User: The site on this target features a tyrosine that follows a proline in a loop. The protein is a bacterial DUF3601 domain-containing protein, possibly just one domain of it, and the starting design is a 94-residue minibinder.

Target: MAGDDPGRPAGLDDEYRHLRQGSRYRVVRAFVDYDWITHPIGEVWVFEGSHFVPYHDGLSLFVVIDGRSRQVRLQASAAEQAHIIDAFDKYLVPCDGRG

Starting design: SVLAEIEEKKARVKQIPNMEVIENPDASPEEKIEAYEEVIEEREELKEEVEALLEYAESLEGIDPKLVKAVKALLKRVERHLEWARAKLAKVKQ

Here is the predicted structure of the unmutated complex.
């Protein structure tokens, strides 16, 4: 990347479960995503959008973490990650970054 | 057999109807509405069939518990497809 994040990819869904585009969320239960990246308690997301691929049951969550765009991938057909998706509101809770 | 039914349902879970219309950016809202409604109807039928397979598998003495687990996983996949299709349909109708 040549500097600033170029923005939200086109064609994403702006809501997923309780997540809304532009809103902030804090991880309250740690988990490991499909790319083996740990999302620890306290990690803050700005939710940008999601994409679900039904052919492969792949869920991509596009978020900003520490000012950088990230893709968090979860596989709905994998037992460990299906549990995370099924209980998503137990893993990520709304947080207002400022008063 | 339960295994044969699992393989049949697994193949059907992977074959989602109308994806050629759904993925076409030039398809009209009306075409997408019809496509999603058909997906929902087909996936609801599939859900009923997988639920029946689960009930049957659970009724069998000595059934391999991995087969029961596999059927439960298929049911979860179909339920996620329904969630996805219903959300997309609601969005297109806005």
């Amino acid at each position: 990347m040549a500097g600033d994040d170029p923005g939200r990819p086109a064609g994403l869904d702006d809501e997923y479960r309780h997540l809304r585009q532009g809103s902030r969320y804090r991880v309250v239960r740690a988990f490991v995503d499909y790319d083996w990246i740990t999302h620890p308690i306290g990690e803050v997301w700005v939710f940008e959008g999601s994409h679900f691929v039904p052919y492969h049951d792949g869920l991509s969550l596009f978020v900003v973490i520490d000012g950088r765009s990230r893709q968090v991938r979860l596989q709905a057909s994998a037992a460990e990650q299906a549990h995370i998706i099924d209980a998503f509101d137990k893993y990520l809770v709304p947080c207002d970054g400022r008063g | 057999s339960v295994l044969a039914e699992i393989e049949e349902k697994k193949a059907r879970v992977k074959q989602i109807p109308n994806m050629e219309v759904i993925e076409n950016p030039d398809a009209s809202p009306e075409e997408k509405i019809e496509a999603y409604e058909e997906v929902i109807e087909e996936r609801e039928e599939l859900k009923e069939e997988v639920e029946a397979l689960l009930e049957y598998a659970e009724s069998l003495e000595g059934i391999d518990p991995k087969l029961v687990k596999a059927v439960k996983a298929l049911l979860k996949r179909v339920e996620r497809h329904l969630e996805w299709a219903r959300a997309k349909l609601a969005k297109v109708k806005q």

What are your answers based on?

Advisor: All structures and effects on binding are computed from predicted complexes, not measured. Each mutant is compared with the current lead, initially the starting design, which has no reliable placement on the target. Every swap is in the binder.

User: Take I16L in a loop, with K76R and R77K in helix 4. None of the old residues has a known partner. Can I order this mutant without expecting to lose binding?

Advisor: No, predicted binding drops, and the binder still has no settled position. All three swaps keep the side chain's general chemistry, and their effects cannot be separated.

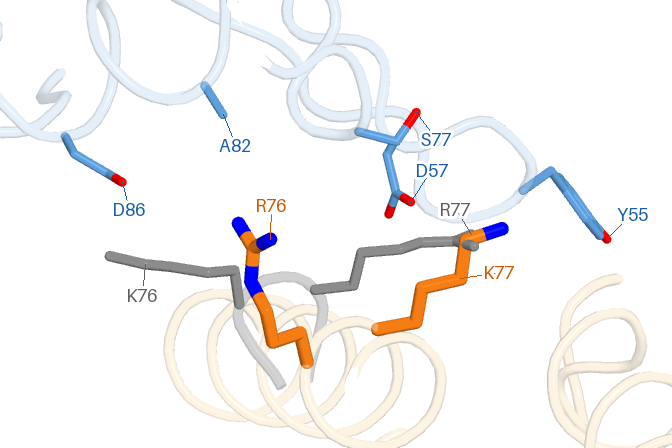
R77K and K76R near target Tyr55, Asp57, Ser77 and Asp86, with old side chains in gray, new ones in orange and target residues in blue. In every panel, a dashed line is a polar contact in that particular model; the text counts only contacts that most of the models share.

User: Arg80, in the binder's helix 4, has no established contacts either. Can R80K out-bind the current lead?

Advisor: No, it is predicted to fall short. Lysine keeps the positive charge with fewer hydrogen-bond donors, but without a dependable pose I cannot tie the loss to that.

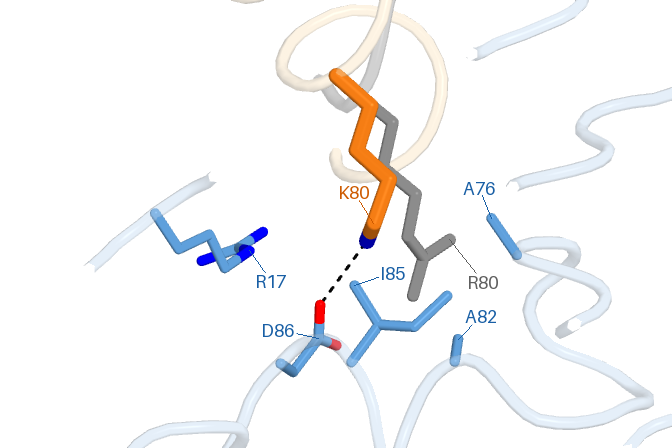
R80K with target Arg17, Ala76, Ile85 and Asp86.

User: Binder Ala52, in helix 3, also lacks a known partner. Is it correct to say that A52E outperforms the current lead?

Advisor: No, predicted performance is on par. The glutamate makes no lasting contact with the target, which may be why its charge matters little. The starting design stays.

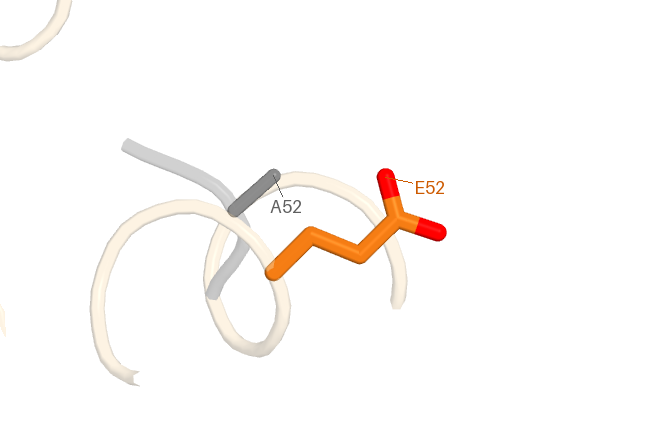
A52E, with no target residue close enough to be drawn.

User: Return to binder Lys76 and Arg77, whose contacts remain undefined. Which way does K76R with R77N shift affinity?

Advisor: Downward, by the prediction, and the placement stays uncertain. Asparagine shortens position 77 and removes its charge, but both mutants altering this position also carry K76R, so neither isolates a cause.

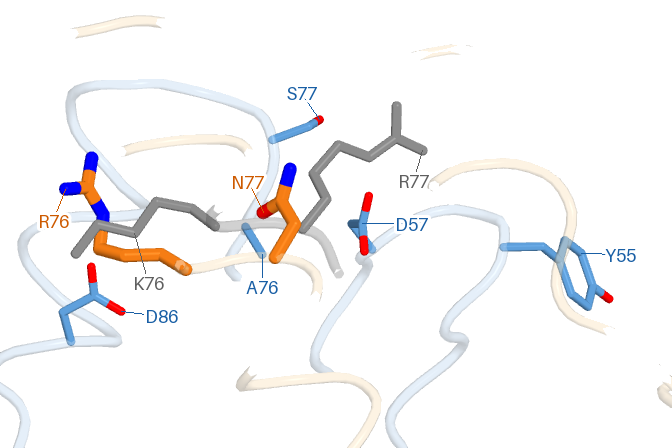
R77N and K76R with target Tyr55, Asp57, Ser77 and Asp86.

User: Next are E23W in helix 2, and H81F and K88A in helix 4, again with no contacts to go on. Can I order that without losing binding?

Advisor: No, binding is expected to fall. Three polar side chains become nonpolar together, and no trustworthy complex emerges to show which matters.

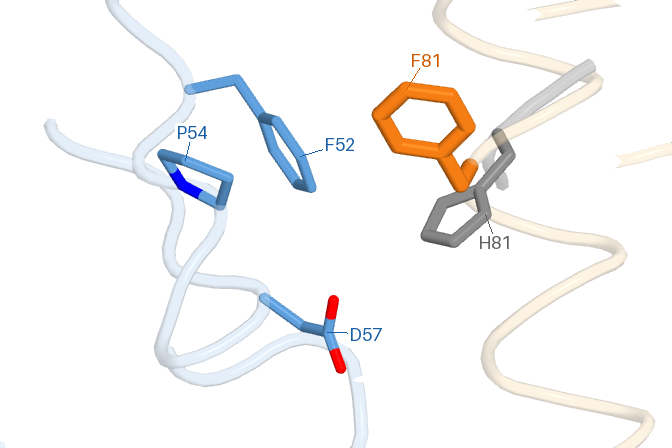
H81F with target Phe52, Pro54 and Asp57.

User: Binder Met19, in helix 2, has no assigned partner so far. Can M19E out-bind the current lead?

Advisor: No, it falls short in the prediction and remains unplaced. A flexible hydrophobic side chain becomes an acid, which could be costly if this position needs to be buried.

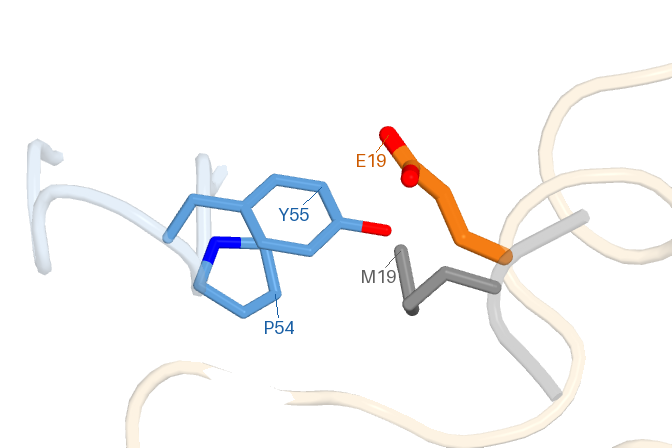
M19E with target Pro54 and Tyr55.

User: The binder's loop residue Ile16 still has no defined contacts. Is it correct that I16V outperforms the current lead?

Advisor: Yes, it is predicted to bind better. The binder now takes a definite position, with Val16 resting against target Pro54 and Tyr55. Valine is isoleucine minus one methyl group, so these rings may suit a compact hydrophobic partner. This mutant becomes the current lead.

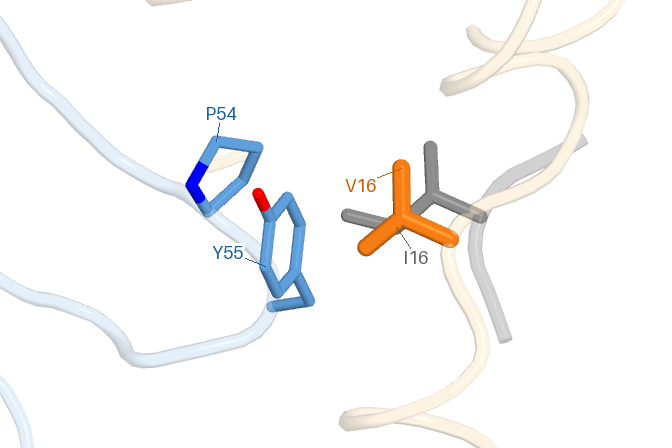
I16V with target Pro54 and Tyr55.

User: In this lead, binder Arg80 lies against target Ala76, hydrogen-bonds to its backbone and forms a salt bridge with target Asp86. Which way does R80K shift affinity here?

Advisor: Predicted affinity falls sharply, and the pose becomes unreliable. Arginine's broad tip can engage a backbone carbonyl and an acid together, and this version of the binder may depend on that.

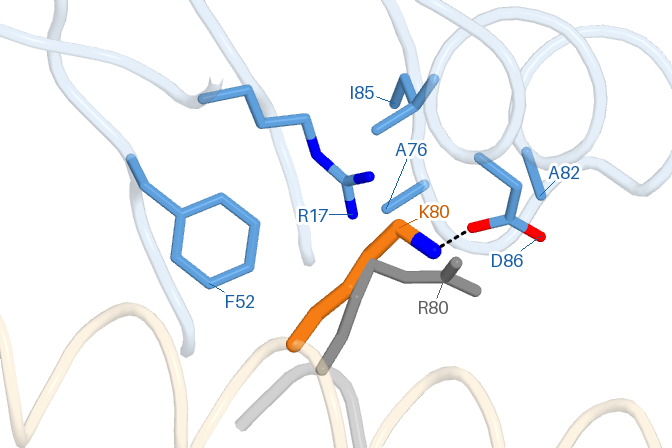
R80K with target Arg17, Phe52, Ala76, Ile85 and Asp86.

User: Binder Val13, in helix 1, makes no consistent target contact. Can I order V13L without losing binding?

Advisor: Yes, modelled binding improves. Leu13 just grazes target Pro54 and Tyr55, while binder Glu23 stops nestling against Tyr55. The longer side chain may extend the hydrophobic surface around that loop, though so light a touch is a thin explanation. V13L joins I16V in the current lead.

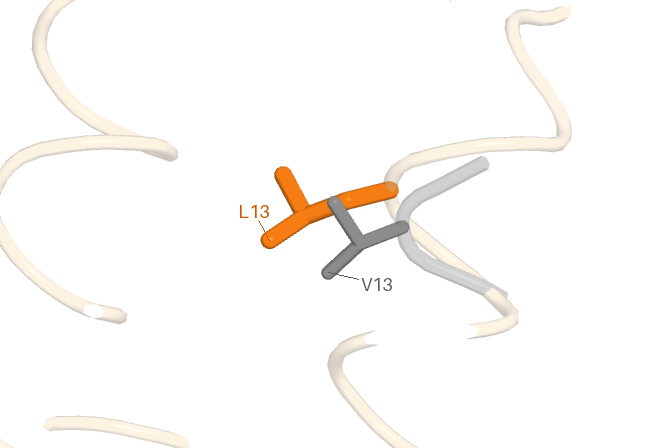
V13L, with no target residue close enough to be drawn.

User: Binder Val16 sits against target Pro54 and Tyr55. Can V16R out-bind the current lead?

Advisor: No, it is predicted to fall far short, and the binder loses its defined placement. A long, charged side chain probably fits poorly where a small hydrophobic one meets the rings.

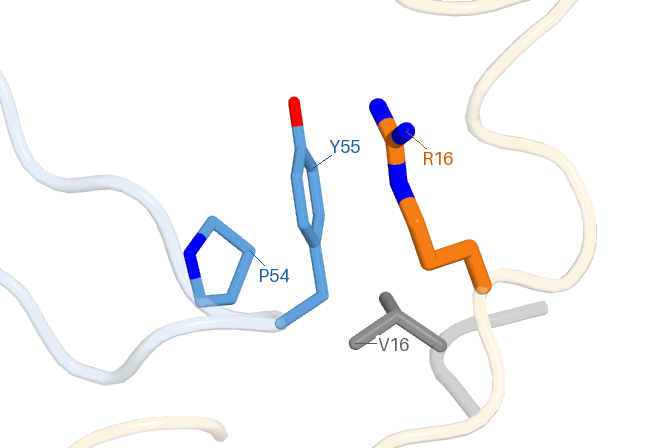
V16R, laid onto the earlier design's pose, with target Pro54 and Tyr55.

User: Consider E5A in helix 1, L60I in a loop, and R80K. Binder Glu5 and Leu60 have no regular target partners, while Arg80 still engages target Ala76 and Asp86. Is it correct that this mutant outperforms the current lead?

Advisor: Yes, its computed binding is better. Ala5 and Ile60 stay out of contact. Lys80 keeps the salt bridge to Asp86 and lies against target Ala76 and Ile85, though it loses the backbone hydrogen bond and comes near the like charge of target Arg17. Binder Glu23 settles against Tyr55 again.

R80K alone lowers predicted binding in two earlier backgrounds, so its effect may depend on the surrounding sequence, or the other swaps may outweigh it. None can take individual credit, and all three are carried forward.

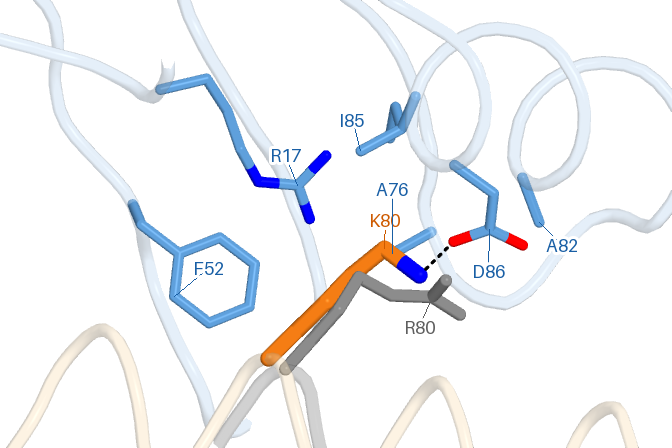
R80K with target Arg17, Phe52, Ala76, Ile85 and Asp86.

User: Now E23D, K76F and H81F. Binder Glu23 touches and hydrogen-bonds to target Tyr55, and Lys76 leans on target Asp86. His81 sits against target Phe52 and Pro54, hydrogen-bonding to the Pro54 backbone and to Asp57. Which way does affinity move?

Advisor: Steeply downward in the prediction, with no credible pose left. Aspartate has less reach than glutamate, a phenyl ring is a poor partner for an acid, and phenylalanine cannot make histidine's hydrogen bonds. Any of these could contribute.

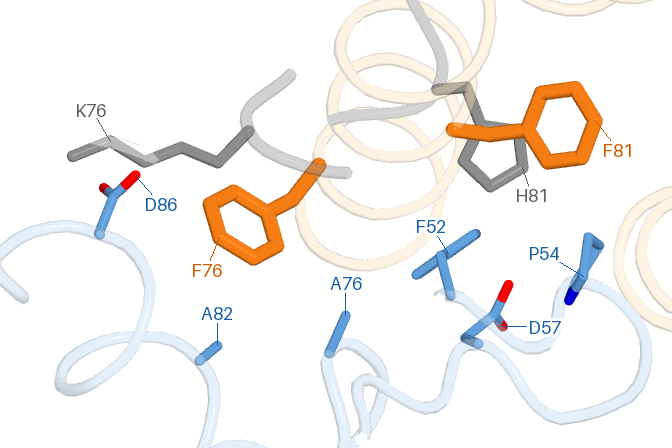
H81F and K76F with target Phe52, Pro54, Asp57 and Asp86.

User: Binder Lys10 in helix 1 and Glu42 in helix 3 have no persistent target contacts. Can I order K10E with E42D without losing binding?

Advisor: Yes, binding is expected to improve. Neither new residue holds a contact with the target, so the interface does not explain the gain. An effect on the binder's own fold or charge is possible. Both swaps enter the current lead.

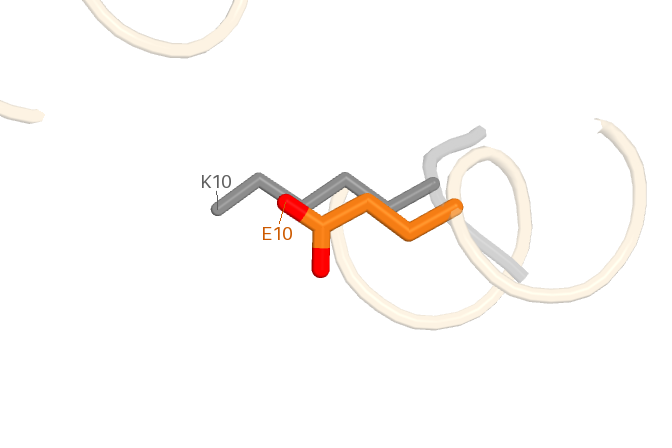
K10E, with no target residue close enough to be drawn.

User: Binder Val16 still meets target Pro54 and Tyr55, and His81 keeps its contacts with Phe52, Pro54 and Asp57. Can V16R with H81F out-bind the current lead?

Advisor: No, predicted binding is far weaker and the placement is lost. V16R does comparable damage alone in an earlier lead, so this says little about H81F itself.

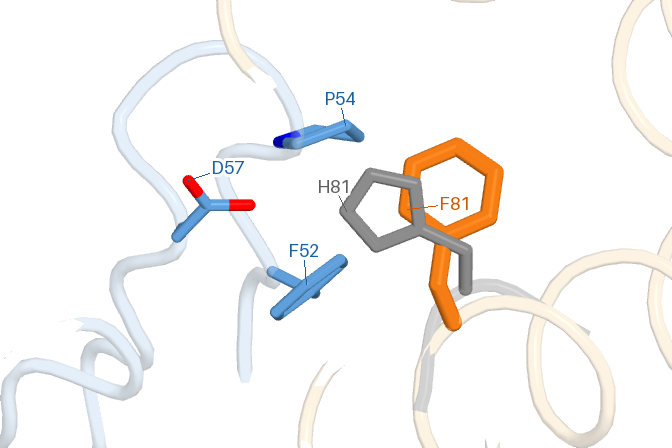
H81F with target Phe52, Pro54 and Asp57.

User: Binder Trp84, in helix 4, lies across target Phe52 and Pro54. Is it correct that W84F outperforms the current lead?

Advisor: No, it is predicted to underperform badly, with no dependable pose. Phenylalanine is still aromatic, but it probably covers too little of the patch that tryptophan's larger ring system spans.

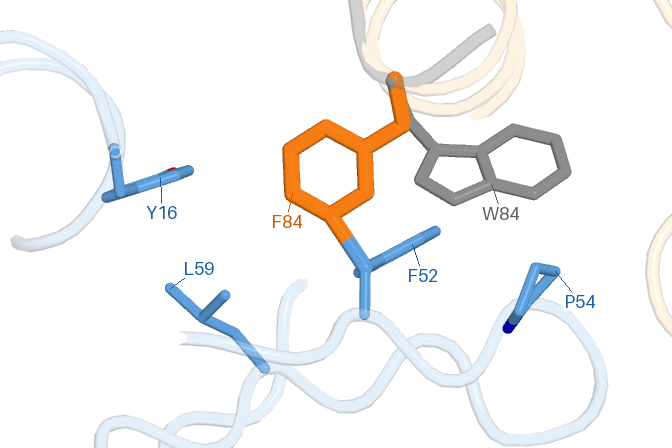
W84F with target Tyr16, Phe52, Pro54 and Leu59.

User: Binder His81 touches target Phe52 and Pro54 and hydrogen-bonds to the Pro54 backbone and Asp57. Which way does H81R shift affinity?

Advisor: Far downward, as modelled. Yet Arg81 keeps the ring contacts and the backbone hydrogen bond, and forms a salt bridge with Asp57. Elsewhere, binder Lys76 gains a salt bridge to target Asp86, Lys80 sits close to the like charge of target Arg17, and Glu83 no longer rests against Arg17. These contacts do not readily explain so large a loss. The longer side chain may disturb how helix 4 sits.

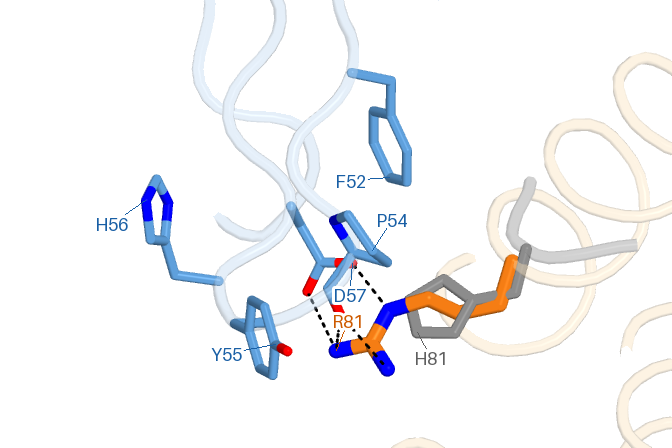
H81R with target Phe52, Pro54, Tyr55 and Asp57.

User: Which design is best overall?

Advisor: The one carrying E5A, K10E, V13L, I16V, E42D, L60I and R80K. It is predicted to bind far better than the start, with a confidently modelled interface.

Final design: SVLAAIEEKEARLKQVPNMEVIENPDASPEEKIEAYEEVIEDREELKEEVEALLEYAESIEGIDPKLVKAVKALLKRVEKHLEWARAKLAKVKQ

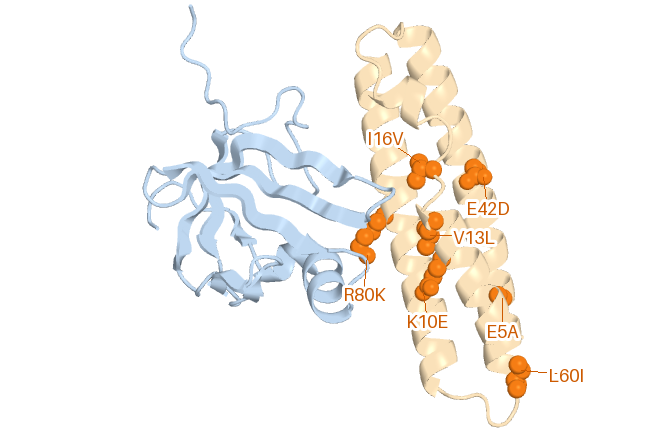
The whole final complex, with the target in pale blue, the binder in pale orange and side chains that differ from the start as orange spheres.

User: What does this target want from a binder?

Advisor: The predictions favor close hydrophobic cover for target Phe52, Pro54 and Tyr55. Binder Val16 and Met19 meet Pro54 and Tyr55, Glu23 hydrogen-bonds to Tyr55, and His81 and Trp84 cover Phe52 and Pro54. They favor a small hydrophobic residue at binder position 16, leucine over valine at 13, a large aromatic at 84, and at 81 a compact ring that can hydrogen-bond to target Asp57 and the Pro54 backbone.

Around that core, helix 4 supplies complementary charges. Binder Arg77 pairs with target Asp57, Lys80 with Asp86, Glu83 with Arg17, Lys88 with Asp13 and Lys91 with Asp14, while Lys76 also touches Asp86. Most of these pairings are not tested individually, and the choice of lysine or arginine at 80 appears to depend on context.

The predictions argue against arginine at binder position 16 or 81, glutamate at 19, and a smaller ring at 84. Phenylalanine at 81 appears only in mutants with weaker predicted binding, but always alongside other swaps, so that warning is less certain.